A nanobody against a DUF3791 domain-containing protein from Bacillota

The nanobody covers a mostly helical surface of its target, a DUF3791 domain-containing protein from Bacillota, where hydrophobic side chains lie alongside acidic and neutral polar ones. All structures and changes in binding described here are computed, not measured.

The target sequence is: MNKKSEIVFMQVRLLRLASEEWHMPIQKVNILFDQYGILKFIEDCYDVFHMEGDYAVFDEIKTLLKNKGVDVSAEII

The starting nanobody is: EVQLVESGGGVVQPGGSLRLSCVASRISFDIGFMAWYRQTPGNQRDWLATILSSGRQYYADSVKGRFTVSRDNAKNTVYLQMNSLRPEDTALYYCRDFYRGYWGQGTLVTVSS

Structure prediction before any mutation:
């Protein structure tokens, strides 16, 4: 069952990375990721994303949010 | 509304080649993160190839070395060059836009002698 565990570990790493990069509490990051389907996006793309570094995956997440019109700076406070 | 339109499917002999196109009509921004899938009746869609917003490309083992994904951002188009086609490549081929969640309607590829 290692693939399911690997996906969850990547999802958690990206939640933590986003919390650190945006200076946003992880609970708020989780709400944002859930609202825009980011955890599912990571799962759906895992076969590709596991070959990338976490910062490259984060860049794709930021691009996805930008394309959906999400302004993360409004969420920092 | 914005749609993904696949084309280039058809009937080809084993060992032949086809180039599929996926045009993102009426989208005014980057086509970004695109993938190709295929589906046979009664089965789930199988991932084949992905091109990231960076231009980096990934392939399923079943098509590596035979298929090439590429992109022309000026035309909002993603291509799948399929070489050395085999009968098991017969399927309905879809493109997918991961950022917007769109799927195309598919283009049929039939490989038979």
């Amino acid at each position: 069952m290692n693939k399911k565990s690997e996906i969850v570990f990547m999802q958690v790493r990206l939640l933590r990375l986003a919390s650190e990069e945006w200076h946003m509490p992880i609970q708020k990051v989780n709400i944002l990721f859930d609202q825009y389907g980011i955890l599912k996006f990571i799962e759906d793309c895992y076969d590709v994303f596991h070959m990338e570094g976490d910062y490259a995956v984060f860049d794709e997440i930021k691009t996805l949010l930008k394309n959906k019109g999400v302004d993360v700076s409004a969420e920092i406070i | 509304e914005v749609q993904l339109v696949e084309s280039g499917g058809g009937v080809v002999q084993p060992g032949g080649s086809l180039r599929l196109s996926c045009v993102a009509s009426r989208i005014s921004f980057d086509i970004g993160f695109m993938a190709w899938y295929r589906q046979t009746p009664g089965n789930q869609r199988d991932w084949l190839a992905t091109i990231l917003s960076s231009g980096r490309q990934y392939y399923a083992d079943s098509v590596k070395g035979r298929f090439t994904v590429s992109r022309d951002n000026a035309k909002n188009t993603v291509y799948l060059q399929m070489n050395s086609l085999r009968p098991e490549d017969t399927a309905l081929y879809y493109c997918r836009d991961f950022y917007r969640g769109y799927w195309g309607q598919g283009t049929l590829v039939t490989v038979s002698s």

Numbering runs sequentially along each chain, with no antibody scheme. At the start, the binder's CDR1 sets F33 against target F41, C45 and F49. In CDR2, binder S53 hydrogen-bonds to target E60, while binder L52, R56 and Y58 gather around E52, in a target loop. In CDR3, binder R96 pairs with target D44, binder F98 rests on target C45, and binder Y99 lies against target F41, T63 and L64. Each round makes one substitution in the working design, meaning the best so far.

The first round makes Y99->R in CDR3, and the variant is predicted to behave as a compromised binder. Tyrosine lays its ring against target F41, T63 and L64 and hydrogen-bonds to E60, whereas the arginine variant has no reliable placement on the target. Arginine could in principle pair with that glutamate, but its flexible, charged side chain is probably a poor substitute for a ring on this largely nonpolar patch.

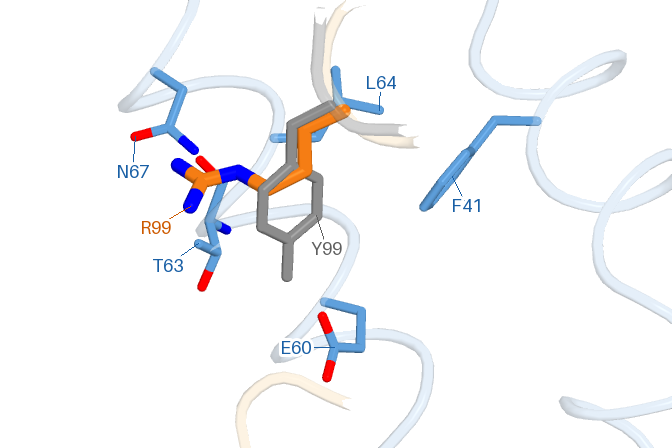
Y99->R is laid onto the earlier design's pose, with the old side chain gray, the new one orange, and target F41, E60, T63, L64 and N67 blue. Here and below, any dashes link polar atoms that lie close in one sampled model; the description keeps to bonds found in a majority of the models.

Computed affinity following S53->N, in CDR2, turns out lower. Serine hydrogen-bonds to target E60 through both its backbone and its side chain. With asparagine, the arrangement of the complex is uncertain. The longer amide may be unable to bond to the carboxylate while the backbone stays equally close, and serine is retained.

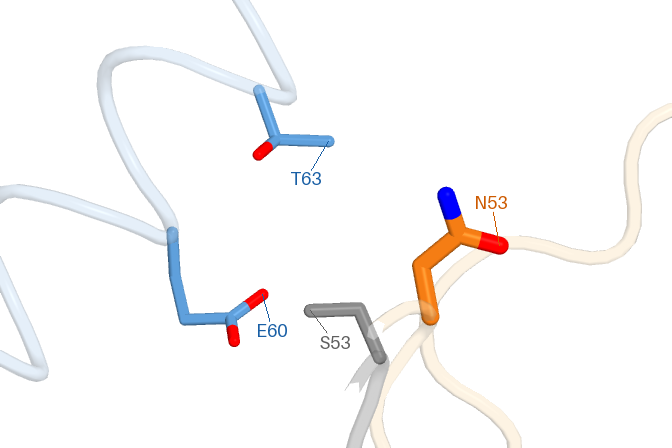
S53->N is shown with target E60 and T63.

Judged against the working design, Y99->G confers diminished binding in the prediction. Glycine removes both the ring that covers target F41, T63 and L64 and the hydroxyl that reaches E60, and no dependable pose emerges. Lost packing and a more flexible CDR3 could each contribute.

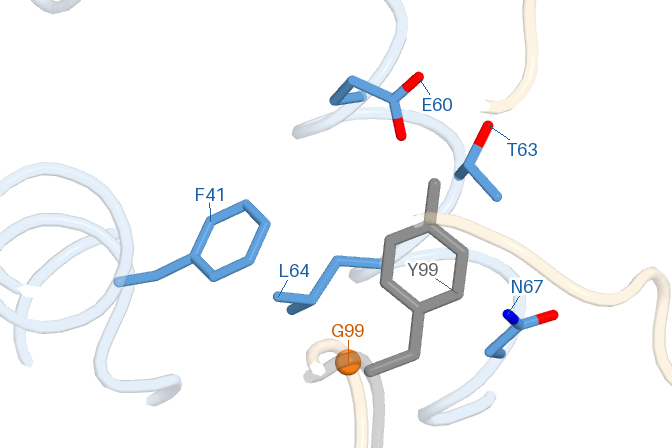
Y99->G is shown with target F41, E60, T63, L64 and N67.

What Y58->Q in CDR2 produces is tighter predicted binding. Tyrosine lies against target V48, M51 and E52 and hydrogen-bonds to E52. Glutamine keeps that bond and the M51 contact, and adds a hydrogen bond to the backbone of target V48. Elsewhere, binder F33 and L52 gain contact with target E60, while framework residue W47 leaves target V48. The slimmer amide may satisfy an exposed backbone group and let the nanobody settle differently. Q58 enters the working design.

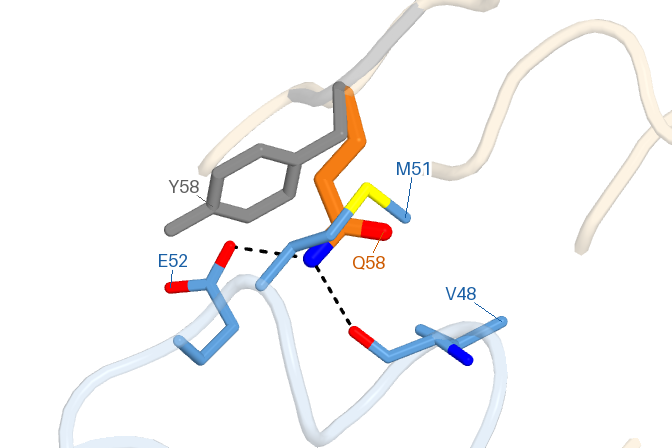
Y58->Q is shown with target V48, M51 and E52, the old binder laid onto the new pose.

Next comes Y99->R again, now alongside Q58, and modelled binding worsens. Here the tyrosine touches target N67 as well as F41, T63 and L64, and still bonds to E60. The arginine variant again cannot be placed with confidence, so the change in CDR2 does not appear to relax what this CDR3 position needs.

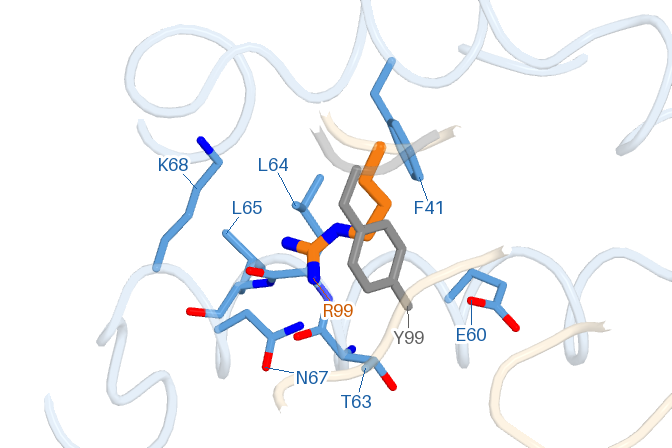
Y99->R is laid onto the earlier design's pose, near target residues including F41, E60, T63, L64 and N67.

The D30->S variant, altered in CDR1, is expected to keep about the affinity of the working design. Aspartate and serine alike only graze target N67, which suggests that the charge at this peripheral position matters little. With no clear gain, D30 stays.

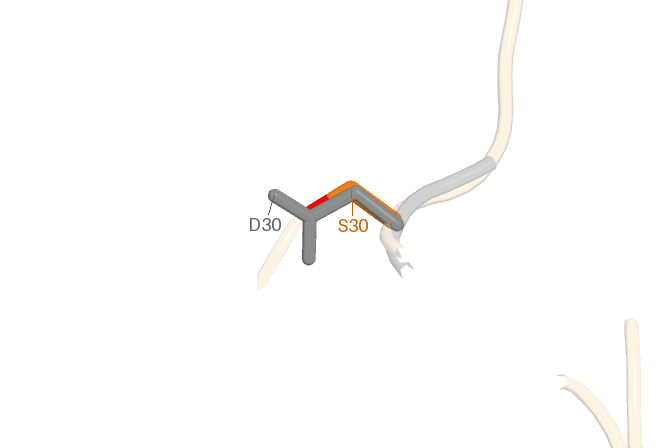
D30->S is shown with no target residue near enough to be drawn.

Variant Y99->V behaves in the prediction as a severely compromised binder. Tyrosine spans target F41, T63, L64 and N67 and bonds to E60, but valine leaves the pose unresolved. Hydrophobicity alone seems insufficient, perhaps because a short, branched side chain lacks the reach and flat face of a ring.

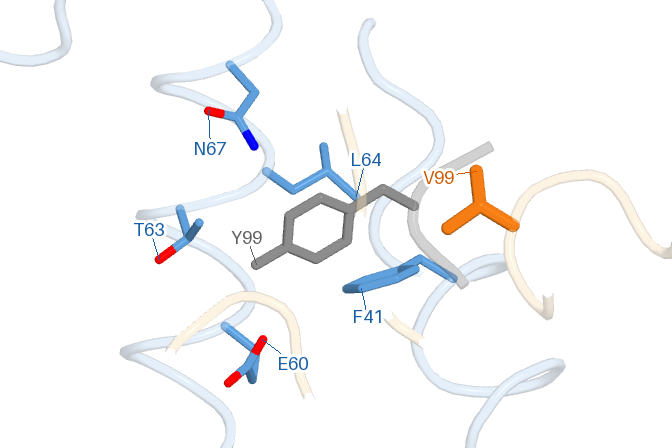
Y99->V is shown with target F41, E60, T63, L64 and N67.

Predicted affinity following S54->D, in CDR2, turns out much lower. Serine makes only glancing contact with target E60, and the aspartate variant has no trustworthy pose. A plausible cause is repulsion, since the new negative charge would sit near the glutamate that binder S53 holds. S54 is kept.

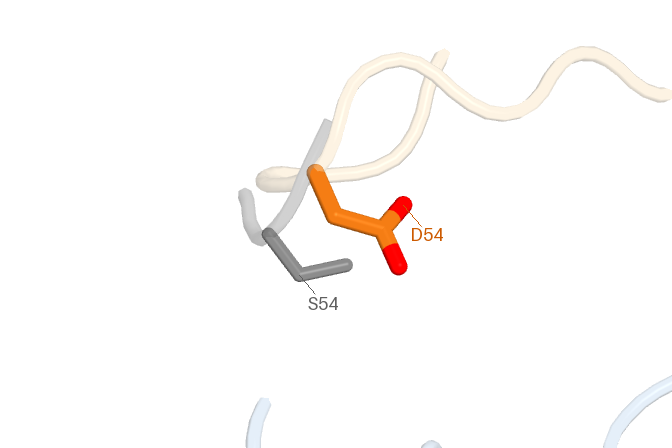
S54->D is shown without target residues, none being close enough to draw.

Judged against the working design, F29->Y in CDR1 confers improved computed binding. Both rings rest against target N67, so the contacts do not explain the gain. The hydroxyl may suit this polar edge of the site, although no new hydrogen bond to the target appears. Y29 is carried forward with Q58.

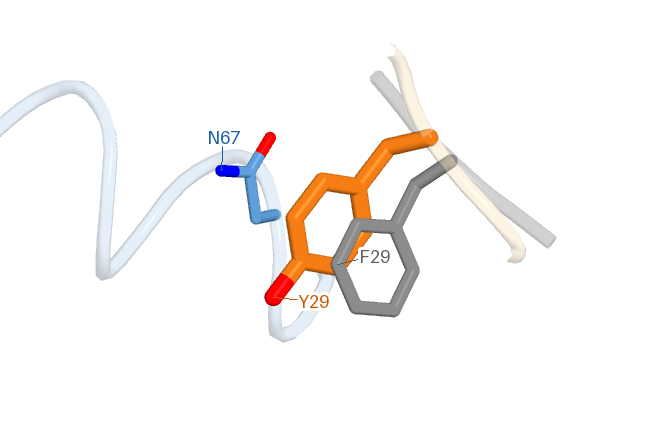
F29->Y is shown with target N67.

What F98->W in CDR3 produces is far weaker predicted binding. Tryptophan meets target C45 and V48 just as phenylalanine does, so no lost partner accounts for the drop. The larger indole may fit awkwardly against the helix or crowd neighbouring binder residues. F98 remains.

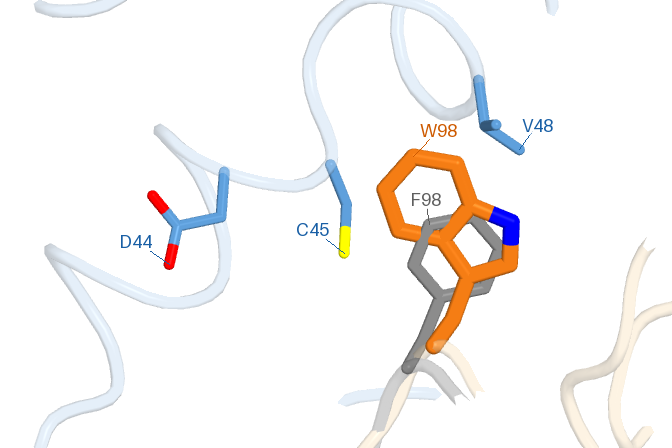
F98->W is shown with target D44, C45 and V48.

With L52->I, in CDR2, modelled binding worsens. Leucine sits against target E52 and E60, whereas isoleucine merely brushes them and V48. Binder F33 also loses its contact with target E60. The two side chains have the same size, so shape is the likely cause: branching nearer the backbone seems to spoil the fit against the glutamates. Leucine stays.

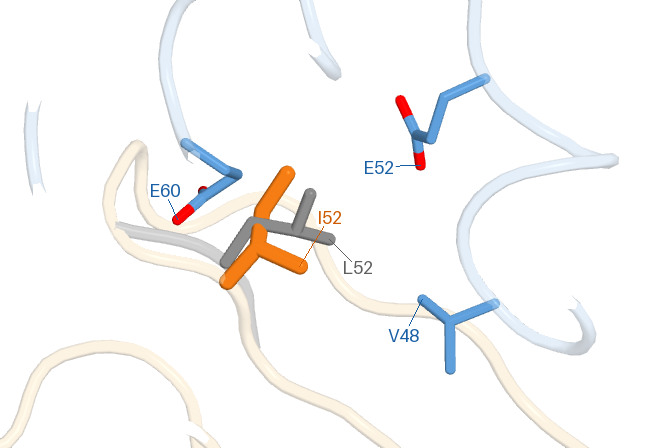
L52->I is shown with target V48, E52 and E60.

The Y99->F variant is expected to gain affinity for the target. Phenylalanine preserves the packing against target F41, T63 and L64 and gives up the hydrogen bond to E60. A hydroxyl must shed water to enter an interface, and this bond may not repay that cost. Together with the arginine, glycine and valine results, this points to the ring as the useful part. F99 joins Y29 and Q58 in the working design.

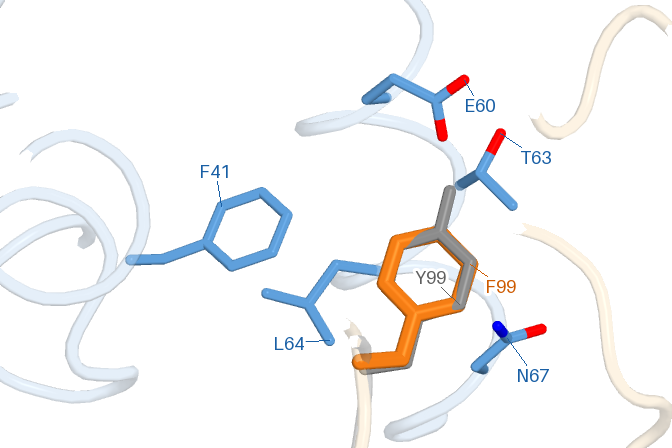
Y99->F is shown with target F41, E60, T63, L64 and N67.

Variant Y29->S is modelled as a poorer binder. Tyrosine leans on target N67, which serine scarcely reaches. A hydroxyl without the ring beneath it apparently cannot supply what tyrosine offers here.

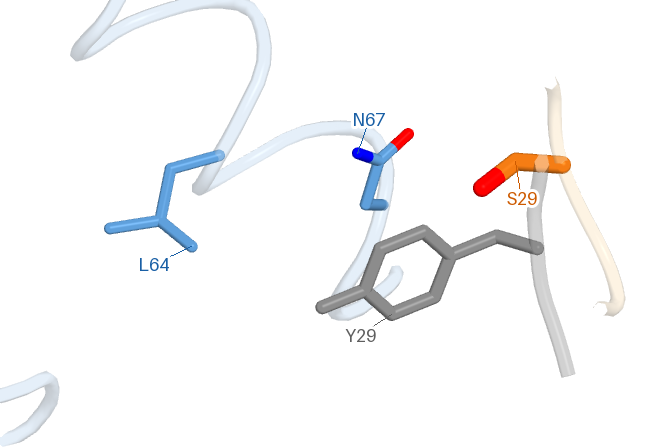
Y29->S is shown with target L64 and N67.

Computed affinity following F33->Q, in CDR1, turns out far lower. In the working design, phenylalanine occupies the middle of the site, against target F41, C45, V48, F49 and E60. The glutamine variant yields no well-defined complex. A polar amide is probably costly to bury among these mostly hydrophobic neighbours.

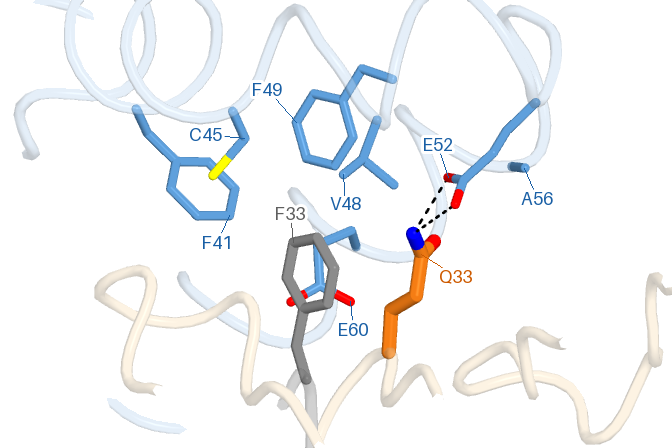
F33->Q is shown with target residues including F41, C45, V48, F49 and E60.

Against the working design, F33->M confers diminished predicted binding. Methionine retains the contacts with target C45, V48, F49 and E60 but loses F41. The setback is smaller than with glutamine, suggesting that a nonpolar chain does part of the job, while the aromatic ring fills the space more fully. F33 is kept.

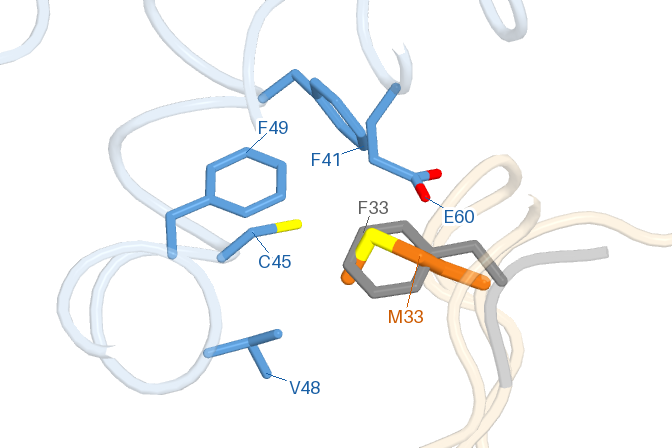
F33->M is shown with target F41, C45, V48, F49 and E60.

What F98->N produces is weaker modelled binding. Phenylalanine covers target C45 and V48, while the smaller, polar asparagine reaches only C45. Since tryptophan also fares poorly, this position seems to favor a nonpolar side chain of about phenylalanine's size.

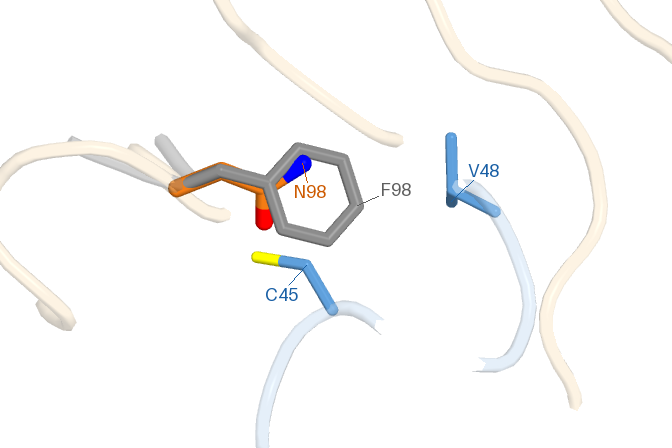
F98->N is shown with target C45 and V48.

With Y29->I, predicted binding worsens sharply. The tyrosine ring lies against target N67, but isoleucine makes no consistent contact with the target. Its shorter, branched side chain probably cannot reach the same surface.

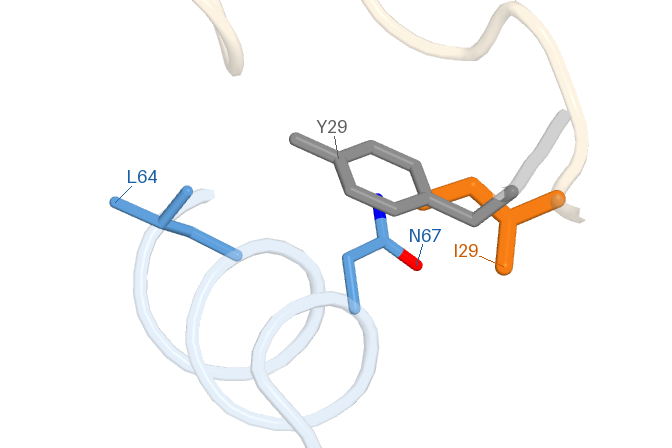
Y29->I is shown with target L64 and N67.

The Y29->V variant is expected to lose a great deal of affinity. Valine also gives up the contact with target N67 and finds no lasting replacement. Both isoleucine and valine cost more than the smaller serine, so reach is unlikely to be the whole explanation. Branching next to the backbone may also disturb the shape of CDR1. Y29 stays.

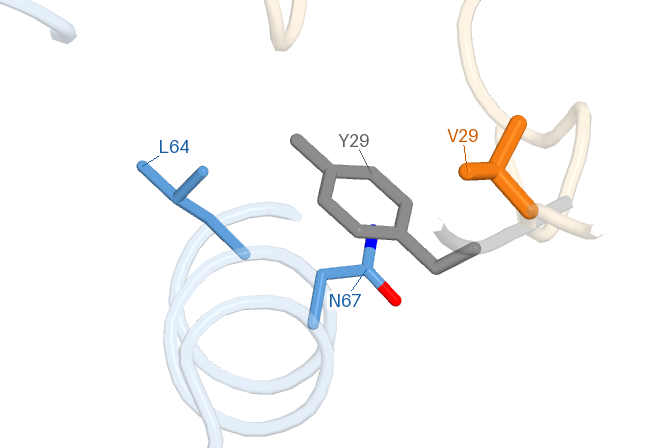
Y29->V is shown with target L64 and N67.

The best design overall carries F29->Y, Y58->Q and Y99->F. It is predicted to bind far better than the starting nanobody, and its interface is modelled with confidence.

Its sequence is: EVQLVESGGGVVQPGGSLRLSCVASRISYDIGFMAWYRQTPGNQRDWLATILSSGRQQYADSVKGRFTVSRDNAKNTVYLQMNSLRPEDTALYYCRDFFRGYWGQGTLVTVSS

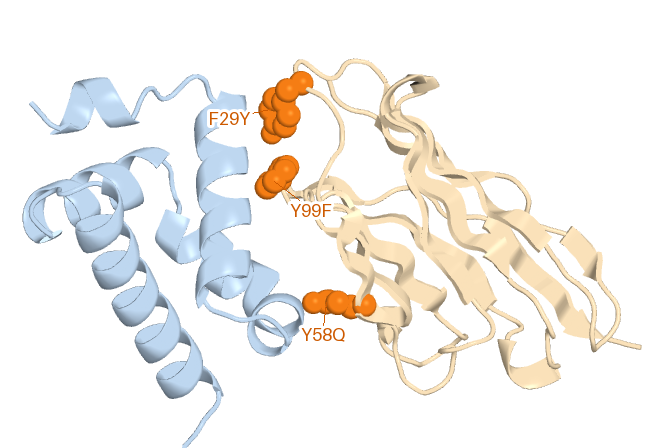
The whole final complex is shown with the target pale blue, the binder pale orange, and the side chains that differ from the start as orange spheres.

On this target, the predictions favor a core of phenylalanines. Binder F33 covers target F41, C45, V48 and F49, binder F98 covers target C45 and V48, and binder F99 covers target F41, T63 and L64. Phenylalanine outperforms every alternative tried at these positions. At the edge, binder position 29 favors a ring against target N67, with tyrosine ahead of phenylalanine.

Beside that core, the predictions favor a CDR2 closely fitted to the target's glutamates: serine at 53 bonding to target E60, leucine at 52 lying against target E52 and E60, and glutamine at 58 bonding to target E52 and the V48 backbone. Binder R56 forms a salt bridge with target E52, and binder W47 and T50 touch target M51 and V48 respectively, though no round tests their importance. The starting salt bridge between binder R96 and target D44 is absent from the final interface.

The changes to avoid in the binder, by these predictions, are removing the ring at 29, 33, 98 or 99, enlarging it to tryptophan at 98, branching next to the backbone at 29, 52 or 99, lengthening S53 to asparagine, and placing aspartate at 54, near target E60.